# Fitting a helical minibinder to a type II pantothenate kinase

The site on this bacterial type II pantothenate kinase posed a mixed chemical problem. Its helices presented mostly nonpolar side chains, while the neighbouring loops interspersed greasy residues with polar groups, charges and backbone available for hydrogen bonding. A binder had to cover the nonpolar surface while compensating any polar groups it took away from water. All structures and binding outcomes described here were predicted by computation, not measured.

Target sequence: MIIGIDIGGSTTKIVGFQDNKLLEPLSVEASDPVASASGALGKFINTYGLSINQVKLIRMTGVGASFIHKDILGIPVYKVEEFRALGHGGLYLSGLKRAVIVSMGTGTALVKAHGNCISHIGGTGVGGGTIMGLSKAMLNLTDFDNIISLAESGDLSQVDLSISDISMGDIGNLPPTLTASNFGKMSDKATKNDLLKAVLNMVFQTIGMMAVLAAKVEKDTEIVISGNLITIPQAMRTFNELSKLYKVKFHLPKYARYCTAIGAAISHSEKELNGK

Starting binder: SKVIKLFKAIFKEVKNRAKSSGRTETQKALLVITQLNNMVQFAVAADVSKEEFKELAKEYKKFAEDVL

The binder had 68 residues, so every residue numbered above 100 below belongs to the target. The binder's first helix lay along target loop residues including L161, M168 and I171. Its second helix ran past target A180 to F183 and reached M209, L213 and Y246. Each mutant was made from the best design so far and compared with it.

## 1. L30->V + F42->I + A45->L

This mutant outperformed the starting design in silico and was carried forward. All three substitutions lay in the second helix. V30 kept the leucine's contacts with target L134 and F183, and I42, like the phenylalanine before it, only grazed the target. Where A45 had reached just Y246, L45 also met L174 and L178, plausibly filling a nonpolar patch.

Elsewhere, binder L31, N37 and N38 gained packing, while T34 left target N182, and N38 and Q41 lost hydrogen bonds to the backbone of A180 and T206, respectively. No single substitution could be credited.

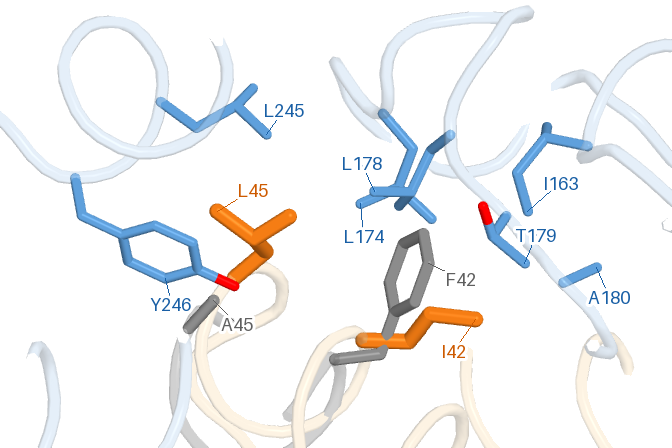
A45->L and F42->I near target L174, L178 and Y246, with the old binder laid onto the new pose, old side chains gray, new ones orange and target residues blue. Only one of the repeated predictions is pictured each time, with dashes for its possible hydrogen bonds; only those that persist from model to model count as bonds in the text.

## 2. I10->M + R17->Y + N37->S

Predicted affinity was far lower. In the first helix, I10 had rested against target I166 and A180, and R17 against L161 and K185. In the second, N37 had hydrogen-bonded to T206, which a shorter serine might not reach. The mutant could not be placed reliably on the target, so its own contacts were unknown.

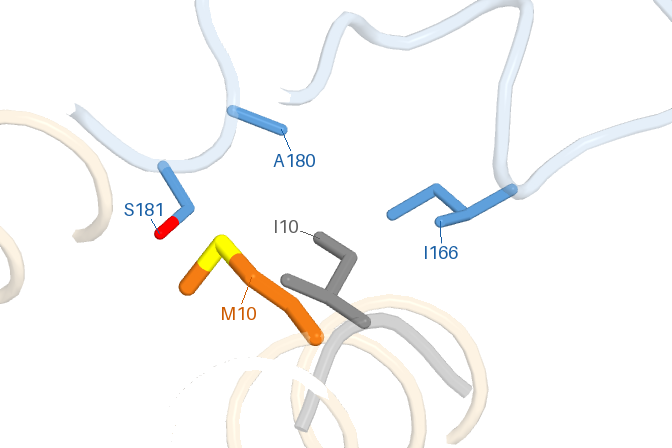
I10->M beside target I166, A180 and S181.

## 3. K5->S + A9->R + T34->K

These substitutions were predicted to be severely damaging. Binder K5 and A9 had only brushed the loop around target M168, whereas T34 had sat against F183 and M202. A long, charged lysine could be costly between those nonpolar side chains, but no dependable model of the complex emerged to support that idea.

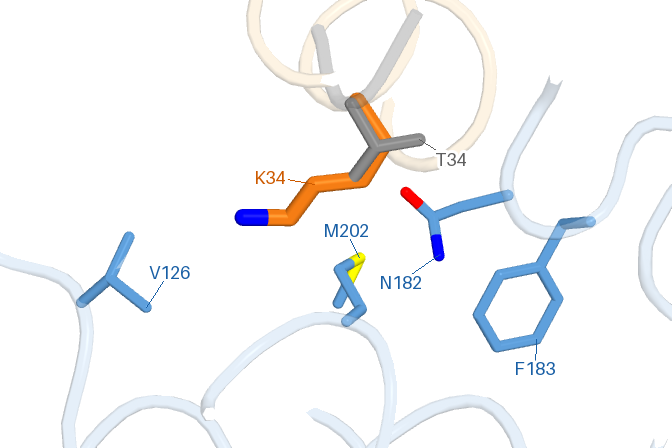
T34->K among target V126, N182, F183 and M202.

## 4. V3->Q + A9->Y + Q41->Y

The mutant was a much poorer predicted binder. V3 and A9 had made glancing contacts from the first helix, while Q41 had lain against target M209 and hydrogen-bonded through its own backbone to Y246. The bulky tyrosines may have crowded the interface, although the binding geometry was too uncertain to tell.

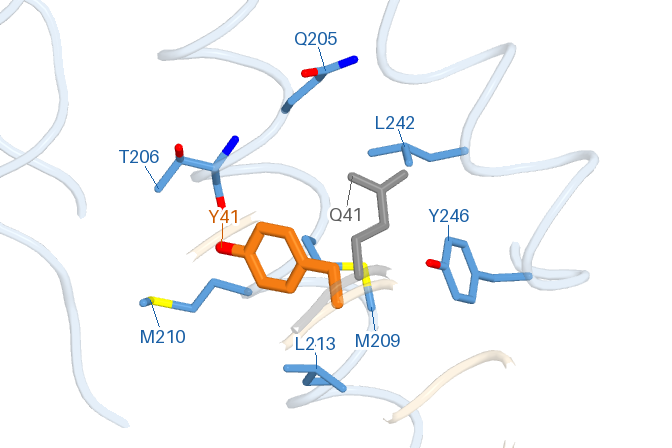
Q41->Y near target M209, L213 and Y246, with the mutant laid onto the earlier design's pose.

## 5. L6->M + Q35->L + L45->V

This combination underperformed in silico. Binder L6 had touched target I171, Q35 had hydrogen-bonded to S181 and the backbone of A180, and L45 had covered L174, L178 and Y246. A leucine side chain cannot make glutamine's hydrogen bonds, and valine has less reach than leucine. Either could have mattered, but the mutant had no trustworthy pose to inspect.

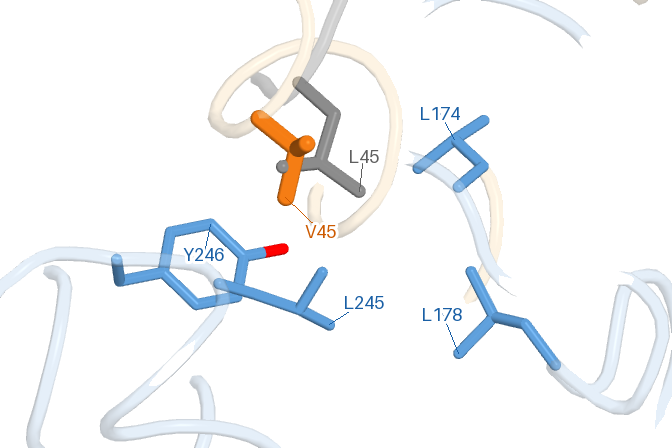
L45->V facing target L174, L178, L245 and Y246.

## 6. R17->Y

On its own, this substitution gave a far lower predicted affinity. The arginine had extended from the first helix along target L161 and K185, and with tyrosine there the binder's placement became uncertain. A rigid ring may suit this loop less well than a flexible, charged chain. This substitution could have been enough to account for mutant 2, leaving its companions there unjudged.

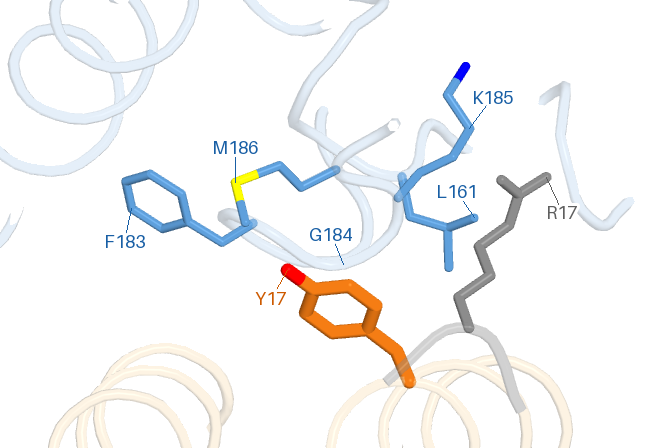
R17->Y beside target L161, G184 and K185.

## 7. R23->T + V30->L + N38->H

The mutant was a poorer predicted binder than the best design so far. In the binder's loop, R23 had hydrogen-bonded to the backbone of target F183 and leaned on M186, whereas T23 made no lasting contact. L30 touched the same residues as V30. H38 kept a hydrogen bond to N182 and traded the one to its backbone for bonds to Q205 and the backbone of T179.

Other contacts shifted both ways, with binder V14 leaving G184 and Q27 meeting M186, for example. Losing the loop's attachment may have outweighed whatever histidine offered.

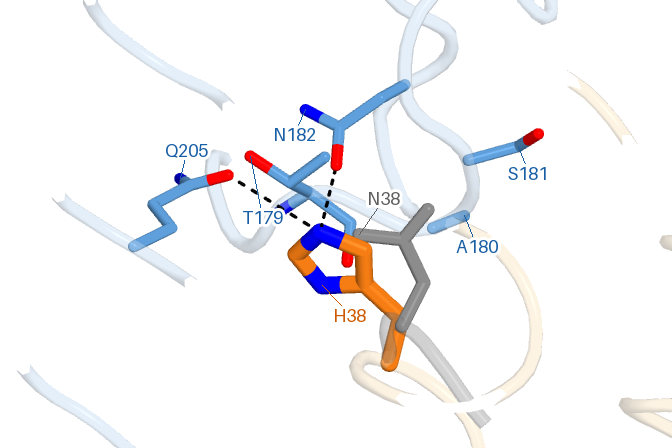
N38->H among target T179, A180, N182 and Q205.

## 8. K5->Y + R17->Y + R23->I

This mutant underperformed by a wide margin in silico. Binder K5 had been peripheral, but both arginines had engaged the target's F183 to M186 stretch. No reliable arrangement was found after their removal. Since R17->Y was already predicted to be very damaging alone, the result said little about the other substitutions.

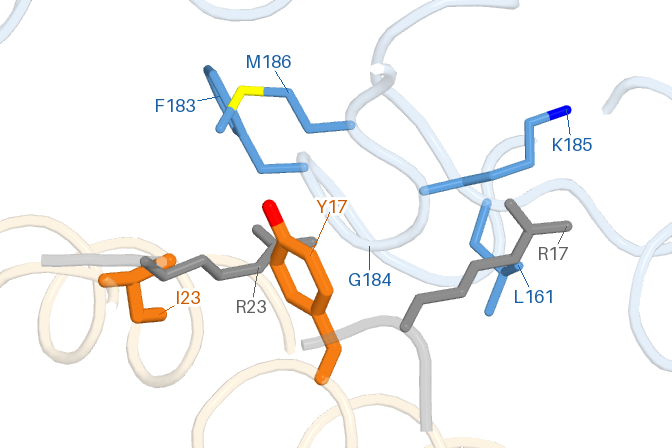
R17->Y and R23->I near target L161 and the F183 to M186 loop.

## 9. K5->V + I10->W + E13->L

Predicted affinity fell steeply. Along the first helix, K5 had skimmed target M168, I10 had nestled against I166 and A180, and E13 had contacted L161 and I166. The mutant's position on the target was unresolved. Tryptophan may have been too large, and replacing charges with greasy side chains evidently did not rescue the combination.

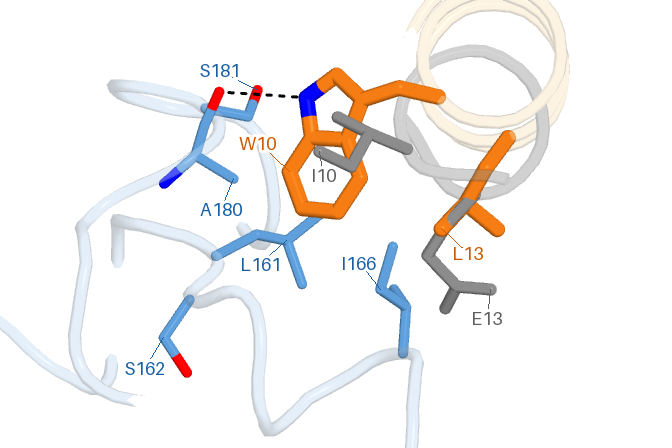
I10->W and E13->L near target L161, I166 and A180.

## 10. Q41->E

This substitution was predicted to be damaging. E41 still lay against target M209, but the hydrogen bond from its backbone to Y246 was gone. Binder N37 lost its packing against T206, while T34 and I42 gained packing against N182 and L174, respectively. Glutamate is nearly the same shape as glutamine, so a likely cost was placing a negative charge against a largely nonpolar surface.

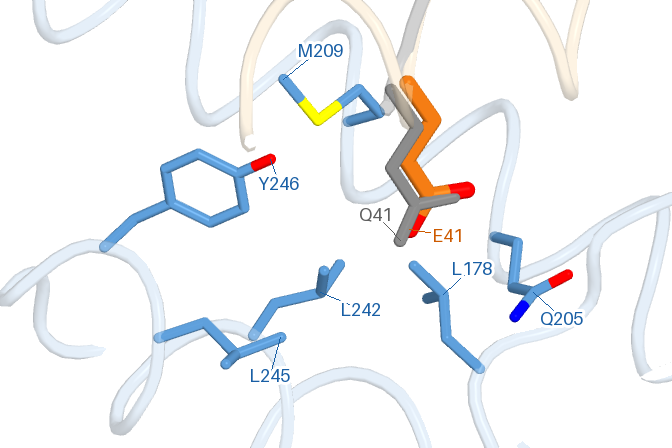
Q41->E near target Q205, M209 and Y246.

## 11. S21->R + R23->Y + T34->S

Predicted affinity was far higher, and this mutant became the best design so far. Near the end of the first helix, S21 had lacked a steady partner. R21 formed a salt bridge with target D188 and a hydrogen bond to the backbone of M186. Y23 preserved the arginine's bond to the F183 backbone and its contact with M186. S34 stayed against M202 and touched N182 instead of F183.

The gain came even though binder R17 left L161, V44 left L213, and N37 lost its hydrogen bond to T206. The new charge pair was an appealing explanation, but it was never tested alone.

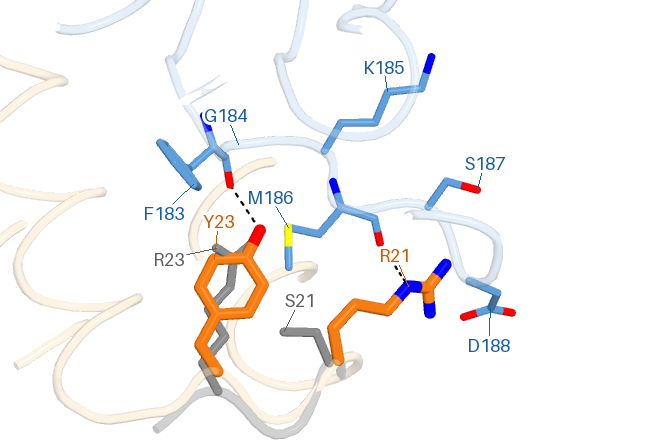
R23->Y and S21->R along target F183, M186 and D188.

## 12. K2->Y + V14->E + N38->E

Together these made a much poorer predicted binder. Binder K2 had touched target I171, V14 had sat against G184, and N38 had hydrogen-bonded to both the side chain and backbone of N182. No credible pose remained. Charged glutamate lacks asparagine's side-chain hydrogen-bond donor and is costly to bury, so either new acid could have been responsible.

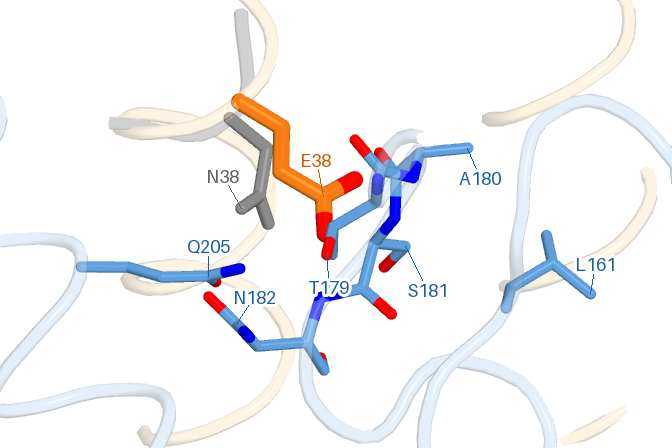
N38->E near target A180, S181 and N182, with the mutant laid onto the earlier design's pose.

## 13. R17->Y

In the updated background, this substitution was again predicted to be severely damaging. R17 had contacted target K185 and hydrogen-bonded to its backbone. Y17 touched K185 and M186 and bonded to the M186 backbone instead, while binder Y23, Q27 and V30 all gained contacts. These contacts did not explain the loss, a reminder that a busier interface need not be a better one.

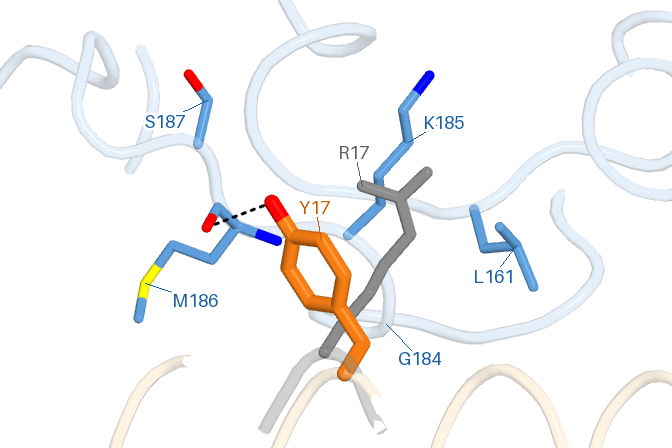
R17->Y beside target K185, M186 and S187.

## 14. L31->V

This substitution was predicted to be advantageous and was carried forward. Both side chains rested on target F183 from the second helix. With the smaller valine in place, neighbouring V30 gained contacts with target M138 and M202. Trimming one side chain may have let the helix settle more closely into the nonpolar patch.

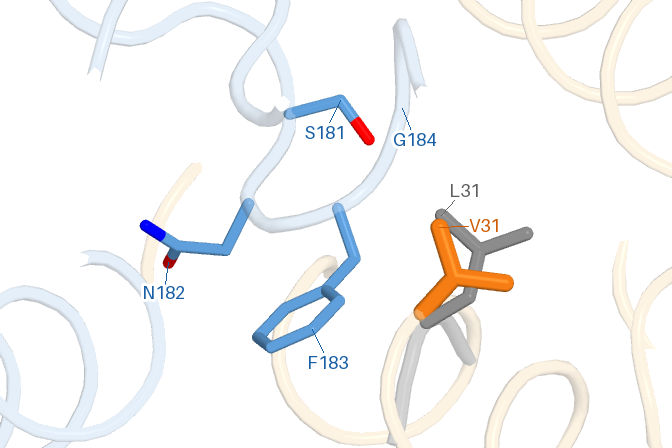
L31->V beside target N182, F183 and G184.

## 15. K2->R + R17->F + R21->D

The mutant underperformed heavily in silico. Binder K2 had contacted target I171, R17 had lain along K185, and R21 had paired with D188. Aspartate at position 21 would be expected to repel D188, and phenylalanine again put a ring at position 17. Without a reliable pose, the contributions could not be separated.

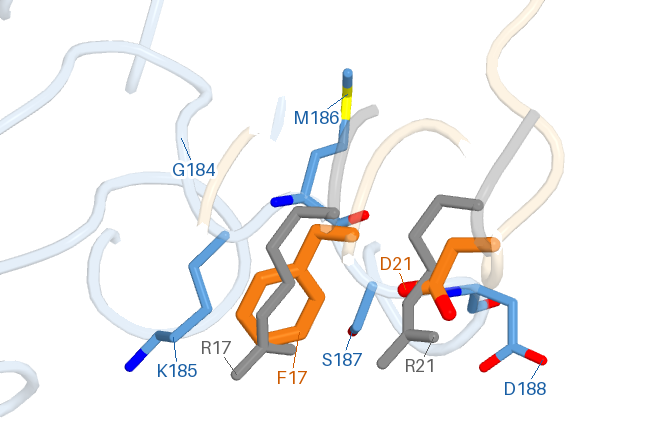
R21->D and R17->F near target K185, M186 and D188.

## The final design

Mutant 14 was the best overall and a far better predicted binder than the starting design. It carried S21->R + R23->Y + L30->V + L31->V + T34->S + F42->I + A45->L.

Final sequence: SKVIKLFKAIFKEVKNRAKSRGYTETQKAVVVISQLNNMVQIAVLADVSKEEFKELAKEYKKFAEDVL

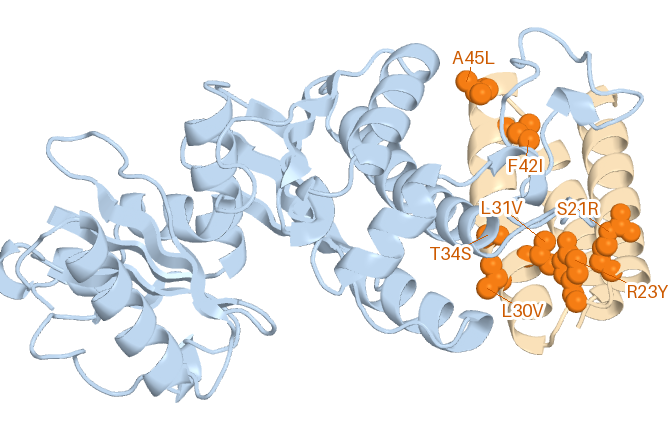
The whole final complex, with the target pale blue, the binder pale orange and side chains that differ from the start as orange spheres.

## What this target wants from a binder

Along the target's A180 to D188 loop, the predictions favored side chains able to make specific polar contacts. Binder R21 reached D188, Y23 bonded to the F183 backbone as arginine also could, and the amides of Q35 and N38 engaged A180 to N182. Support for these came from combined substitutions, whereas the preference for arginine over tyrosine at binder position 17 was shown in isolation.

On the nonpolar patches, the predictions favored a good fit of size: compact valines at binder positions 30 and 31 around target F183, and leucine at 45 against L174, L178 and Y246. Only V31 was tested alone. The best design also kept I10 and V14 against the target loops, a small residue at 34, and neutral glutamine at 41.

The clearest things to avoid, by these predictions, were tyrosine at binder position 17 and a negative charge at 41. More tentatively, they disfavored acids at 14, 21 and 38, lysine at 34, large rings at 10 and 41, and replacements at 23 or 35 that gave up hydrogen bonds to the target loop.